Minibinder substitutions against a plant CHCH domain protein

The starting design was a 71-residue helical minibinder modelled against a CHCH domain-containing protein from Viridiplantae. All structures and binding outcomes here were computed, not measured.

Target: MAEGQAPPPTSAVLMSLSKHIAVRCAKVSRVYMACKDKDANPQTCLEQGDAVTSCVIDLLKEVNAKCPEQLKAYYECMDYYSNRFTKCRKEQTDFEESCPVS

Starting binder: MKEVIEKLKELLKKYGGNYDDLYDKALSFIAKKYDKGSFEYFFFFFQIVAIFTSDDYVENLTKFIEELEED

The two are predicted to dock like this:
């Protein structure tokens, strides 16, 4: 079985996860933005910012555990085509079928 | 937030038949409005990028704008 090391969050990796990030991490991101609306001091909302970062990292680990081969195929395709989504539709479809957006 | 909503509506009206133009203009606006190290930039960047992973990007951008208006 594939070894469990998640890839580094390069631009291609993050772009491949963009739907998952947008859905999974929207709530914590909105909590952060609401915190900033109340108090612009950058130190006030550090915990909320940490929650956003943790959401992305945890998501990457989860996806890599569930569908490592499909994720790798997708981000390698995205890297080769400079993050052009339309060039990697097969890999996108295979990835999203194996790791549905949730 | 009102500024983002109005700008996205403007871009959708002007470029809503052109994937590359709408994508580029939307991300350029977010990058101009928010510091790239900020979580505001992160949020809008990934919401917009996710919209453009799909051929239904016009419908999905429209829905995103409606969600922003509800907040």
């Amino acid at each position: 079985m594939a070894e469990g090391q998640a890839p580094p969050p390069t631009s291609a990796v993050l772009m491949s996860l963009s739907k998952h990030i947008a859905v999974r991490c929207a709530k914590v991101s909105r909590v952060y933005m609401a915190c900033k609306d109340k108090d612009a001091n950058p130190q006030t909302c550090l915990e909320q910012g940490d929650a956003v970062t943790s959401c992305v990292i945890d998501l990457l680990k989860e996806v890599n555990a569930k569908c490592p081969e499909q994720l790798k195929a997708y981000y390698e395709c995205m890297d080769y085509y400079s993050n052009r989504f339309t060039k990697c539709r097969k890999e996108q479809t295979d990835f999203e079928e194996s790791c549905p957006v949730s | 937030m009102k500024e983002v909503i109005e700008k996205l509506k403007e871009l959708l009206k002007k470029y809503g038949g052109n994937y590359d133009d709408l994508y580029d203009k939307a991300l350029s606006f977010i990058a101009k409005k928010y510091d790239k190290g900020s979580f505001e930039y992160f949020f809008f960047f990934f919401q917009i990028v996710a919209i453009f992973t799909s051929d239904d990007y016009v419908e999905n951008l429209t829905k995103f704008i409606e969600e922003l208006e509800e907040d």

Helix 3 of the binder lay along the target. At one end, its F39, E40, F42 and F43 met a surface that included target I21, Y32, M33 and V52. Further along, binder F45, F46, V49 and A50 covered target L14, M15, S18 and K19, while the backbone of binder T53 hydrogen-bonded to target R89 and Q92. Binder D55 and D71 formed salt bridges with target R89 and R30, respectively.

Each variant carried substitutions in the incumbent, the best binder up to that point, and was compared with it.

1. F43M was predicted to impair binding. The phenylalanine in helix 3 had spanned target A26, S29, R30 and M33, whereas methionine reached only S29 and M33. A broad, rigid ring probably covered this stretch better than a narrow, flexible chain.

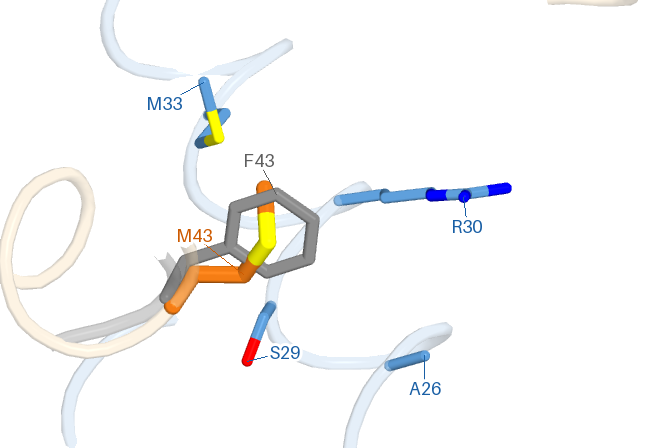
F43M with target A26, S29, R30 and M33, showing the old side chain in gray, the new one in orange and target residues in blue. The close-ups each come from a single predicted structure, whose polar contacts are dashed; the text follows the consensus of the predictions, so the two can differ.

2. T53A left predicted affinity about the same, and threonine stayed. Alanine still touched target K19 and F85 and kept the hydrogen bonds to target R89 and Q92. Those bonds came from the binder's backbone, which likely made the threonine hydroxyl dispensable.

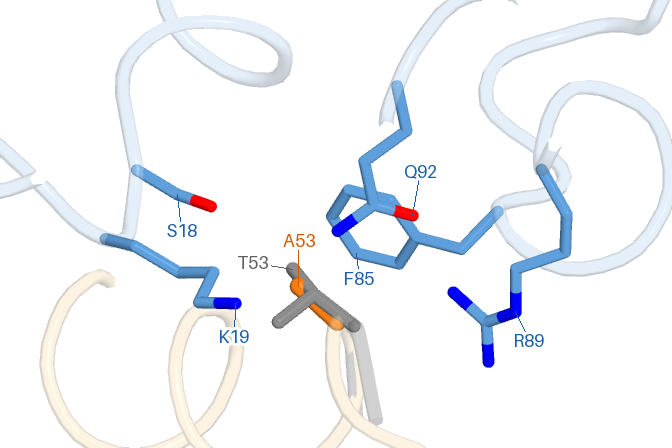
T53A with target S18, K19, F85, R89 and Q92.

3. With D55H, predicted affinity decreased. Aspartate in the loop after helix 3 had paired with target R89, and mostly neutral histidine is a poor replacement for that charge. The variant could not be placed reliably, so the lost salt bridge was only a plausible cause.

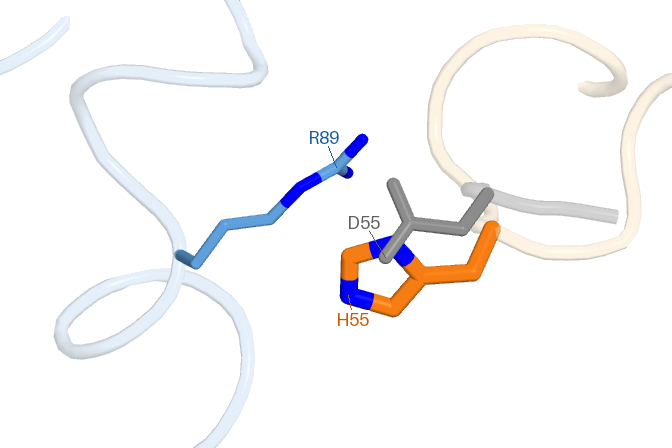
D55H with target R89.

4. Y19V was predicted to bind far worse. The tyrosine in helix 2 had only grazed target F85, and the variant's placement was uncertain. So little contact does not explain the drop, though the ring may have supported the binder's own fold.

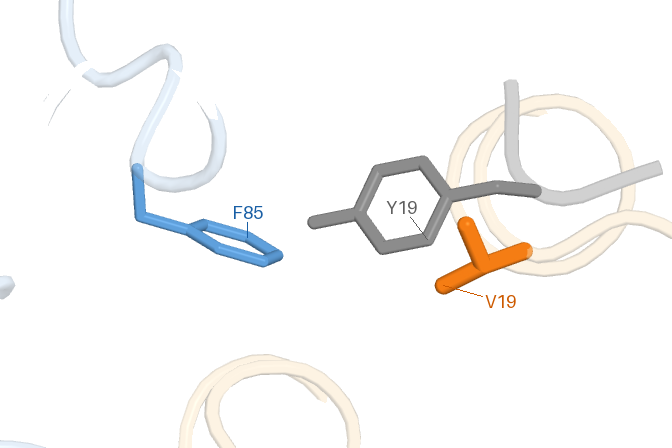
Y19V with target F85.

5. F39L made little difference to predicted binding and was not kept. At the beginning of helix 3, leucine met target Y32, G49 and V52 just as phenylalanine had, suggesting that this patch did not require an aromatic ring.

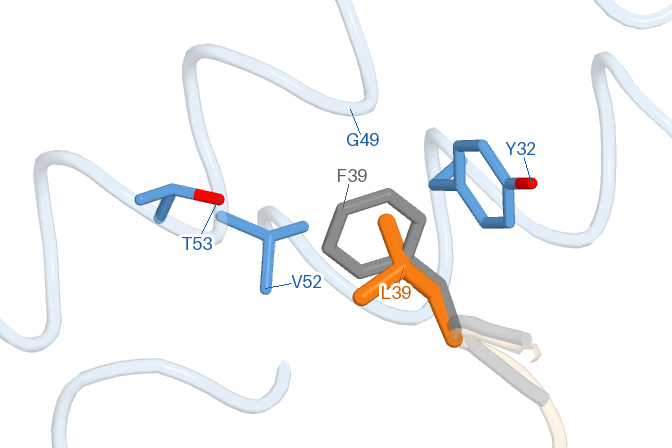
F39L with target Y32, G49, V52 and T53.

6. Predicted affinity held roughly steady with V49A, leaving the incumbent in place. The smaller helix 3 residue kept target M15 and F85 but lost S18. In helix 2, binder D20 gained a salt bridge to target R84, and binder Y23 engaged target N83 and F85. Lost contacts with target I21 and K19 may have offset these gains.

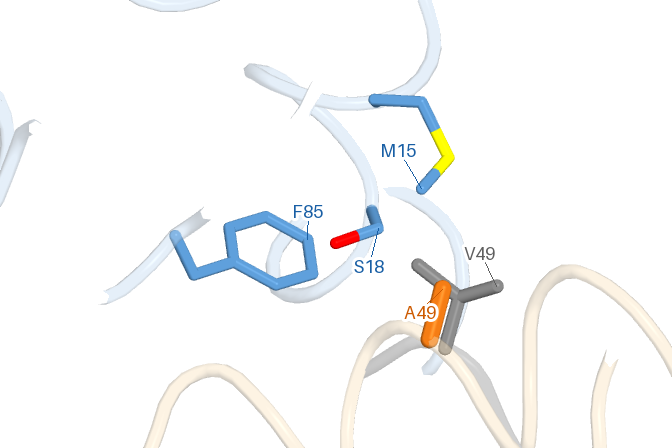
V49A with target M15, S18 and F85.

7. E40R was predicted to bind worse. Arginine preserved this helix 3 position's contact with target M33 and even added a salt bridge to target D37, so the contacts do not explain the result. A positive charge near target K36 might have been unfavorable.

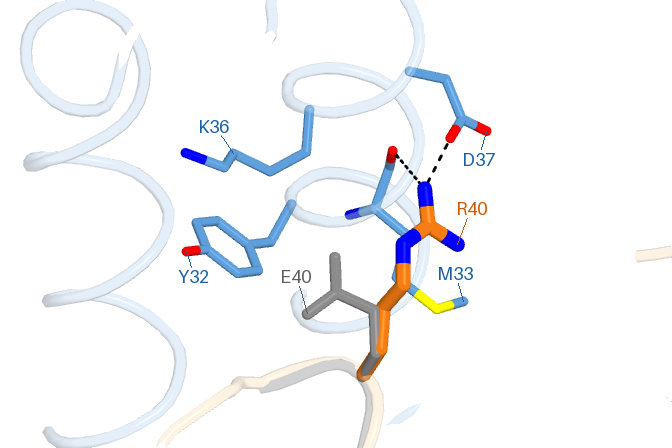
E40R with target Y32, M33, K36 and D37.

8. F46I was predicted to bind about as well as the incumbent, which remained. In the middle of helix 3, isoleucine kept target S18 and I21 and exchanged L14 for A22. Binder Y23 and D24 picked up contacts along target N83 to F85, but binder Q47 lost its hydrogen bond to the backbone of target A22, and binder F42 and F43 lost some packing. The changes apparently balanced.

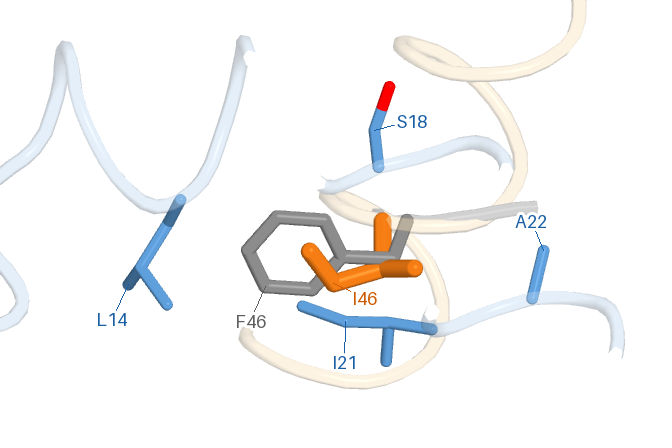
F46I with target L14, S18, I21 and A22.

9. A50Q decreased predicted affinity. Alanine in helix 3 had rested against target K19, and glutamine reached S18 and A22 as well. Helix 2 also gained contacts. A longer polar side chain may nevertheless have been costly to fit between closely approaching helices.

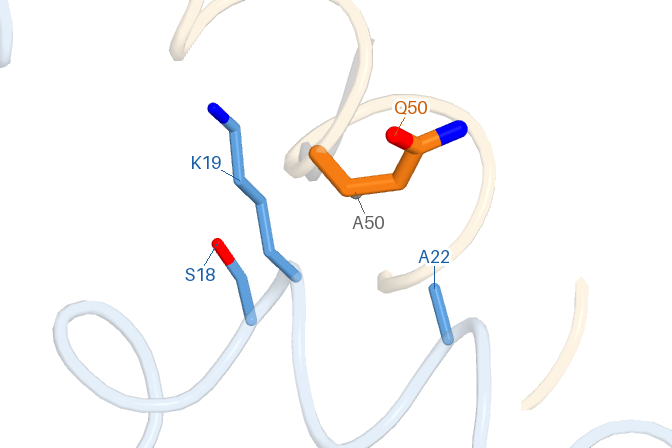
A50Q with target S18, K19 and A22.

10. F39N was predicted to improve binding and became the incumbent. Asparagine retained target Y32 and V52 while giving up G49, and binder D20 formed a salt bridge with target R84. That bridge had also appeared in variants that did not improve, so the contacts offer no clear explanation.

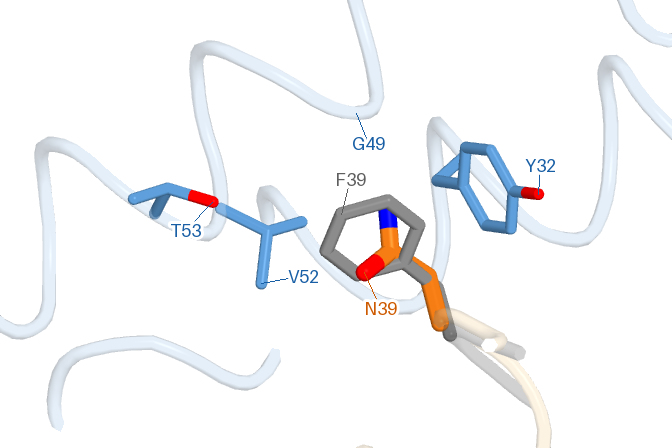
F39N with target Y32, G49, V52 and T53.

11. The combination D20N/N39L/T62K was predicted to impair binding. Leucine restored contact with target G49, but neutralizing binder position 20 removed the bridge to target R84. Position 62, in helix 4, had no lasting target contact as either residue. The lost charge pair was a reasonable suspect, although no substitution was tested alone on this incumbent.

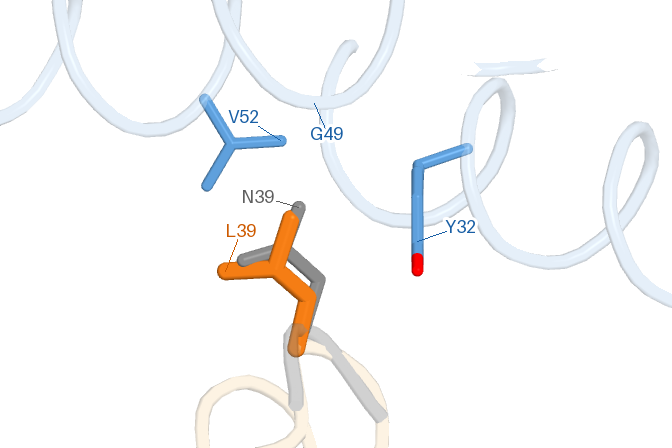
N39L with target Y32, G49 and V52.

12. Predicted affinity decreased sharply with F52I. The phenylalanine, late in helix 3, had only brushed target F85, and the variant yielded no trustworthy placement. As with binder Y19, the ring may have served a structural role that its target contacts did not reveal.

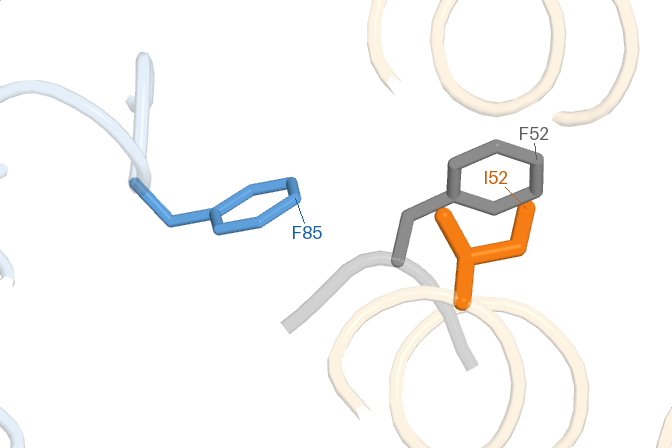
F52I with target F85.

13. F46I, now alongside binder N39, was predicted to bind worse. Isoleucine again traded target L14 for A22, and binder Q47 lost both its hydrogen bond and its packing there. Binder F42 reached target L14 and binder A50 reached target S18, but the helix 2 gains of variant 8 did not recur, perhaps leaving the losses uncompensated.

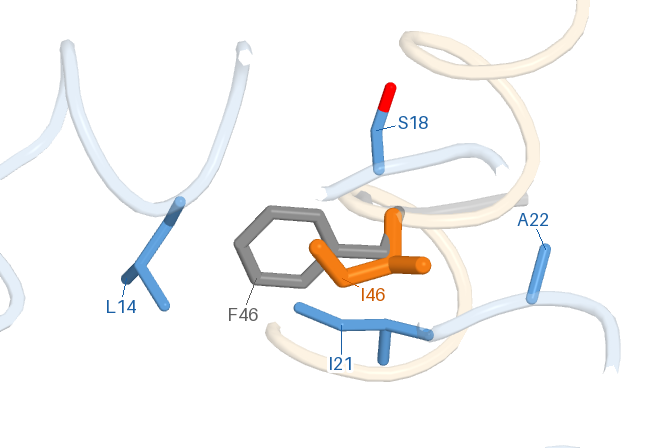
F46I with target L14, S18, I21 and A22.

14. For Y23W/N39F/A50L, predicted affinity decreased greatly. Tryptophan pressed more fully against target M15 and F85 than tyrosine had, and leucine added target S18 and A22. The binder shifted, however: position 39 moved from target Y32 and V52 to M33 and K36, and binder F42 left target I21, V52 and V56. Three larger side chains may together have displaced helix 3.

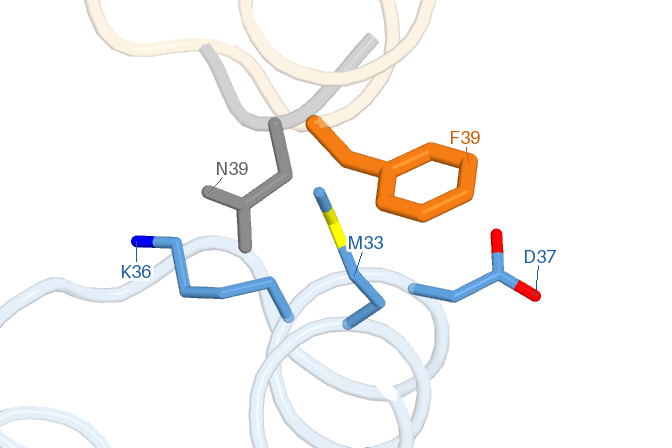
N39F with target M33, K36 and D37, with the old binder superposed on the new pose.

15. N39L/F46I/T53A was predicted to bind better and took over as incumbent. Leucine sat against target Y32 and G49, isoleucine met target S18, I21 and A22, and alanine preserved the backbone hydrogen bonds. Binder E40 gained a hydrogen bond to target Y32 and contact with K36. Binder F42 exchanged target I21 for L14, while binder Q47 let go of target A22. None of these residues had helped when introduced singly, so the gain may have depended on the combination.

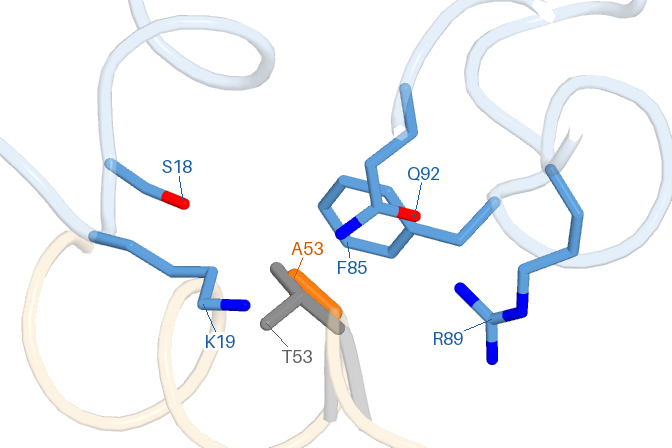
T53A with target S18, K19, F85, R89 and Q92.

16. L39F/F42M/I46K was predicted to impair binding severely. Methionine held none of the contacts binder F42 had made with target L14, V52 and V56. Lysine abandoned target S18, I21 and A22 and only skimmed V52. Position 39 moved toward target M33 and K36, and binder E40 lost target Y32 and K36. Disrupting the hydrophobic center, partly with a charge, was the likely problem, but the individual effects could not be separated.

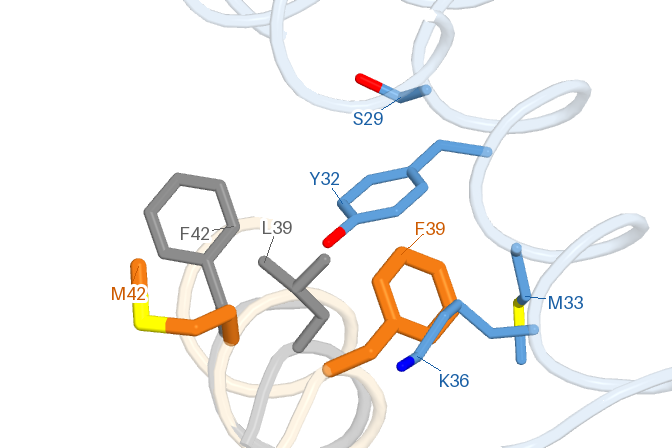
L39F/F42M with target S29, Y32, M33 and K36, with the old binder superposed on the new pose.

17. With F52N, the binder was predicted to bind worse. Asparagine made firmer contact with target F85 than the ring, which had lightly touched F85 and R89. Since a polar and an aliphatic replacement both fell short, the ring's shape probably mattered for reasons beyond direct contact.

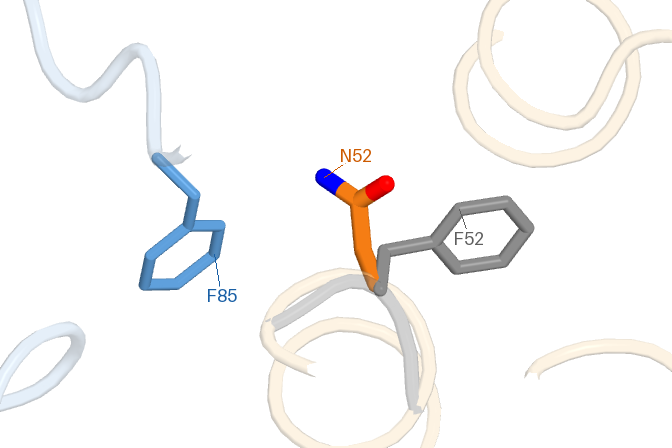
F52N with target F85.

18. V49A increased predicted affinity by a large margin and was kept. Alanine again retained target M15 and F85 and lost S18. Binder Y19 gained contact with target T86, while binder Y23 hydrogen-bonded to the backbone of target N83 and leaned against R84. The smaller side chain may have let helix 2 settle closer, this time without the losses elsewhere seen in variant 6.

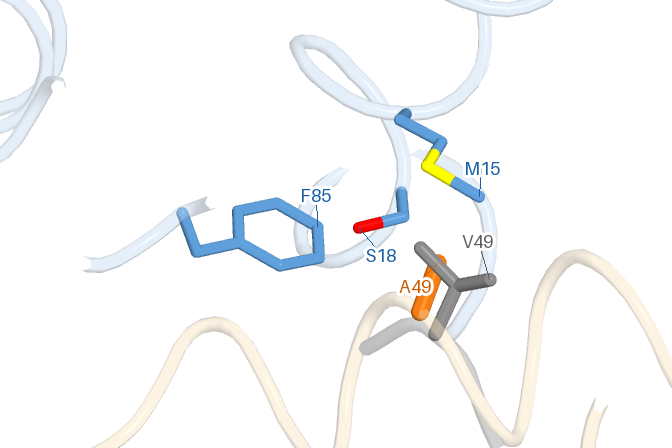
V49A with target M15, S18 and F85.

Variant 18 was the best overall and was predicted to bind far better than the start, with a confidently modelled interface. It carried F39L/F46I/V49A/T53A, each of which had been roughly neutral alone on the starting design.

Final binder: MKEVIEKLKELLKKYGGNYDDLYDKALSFIAKKYDKGSLEYFFFFIQIAAIFASDDYVENLTKFIEELEED

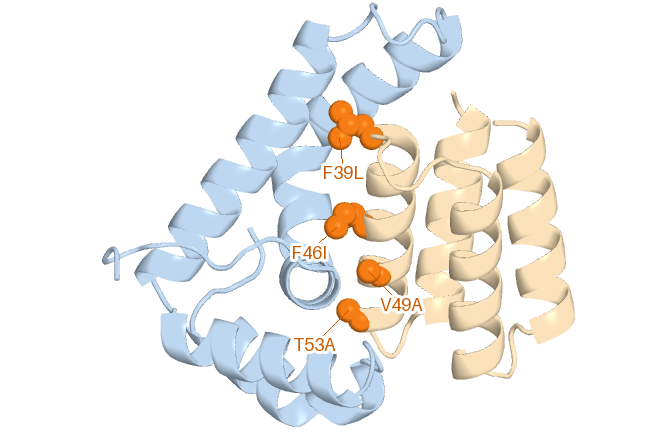
The final complex, with the target in pale blue, the binder in pale orange and side chains differing from the start as orange spheres.

For this target, the predictions favor a hydrophobic helix 3 with large and small side chains in particular places. Binder F42 and I46 covered target L14, I21, V52 and V56 between them, and binder F43 lay over target S29 and M33. Leucine or asparagine suited binder position 39, depending on its neighbors. Alanines at binder positions 49, 50 and 53 fitted the region around target M15, K19 and F85, with the backbone supplying hydrogen bonds.

Around that center, the predictions favor binder Y23 against target N83 to F85, E40 beside target Y32, and acidic residues facing the target's arginines: D20 and D24 for R84, D55 for R89 and D71 for R30. They argue against enlarging binder position 50, putting positive charge at 40 or, less certainly, 46, and replacing the rings of binder Y19, F43 and F52. They also favor retesting neutral substitutions once the surrounding residues have changed.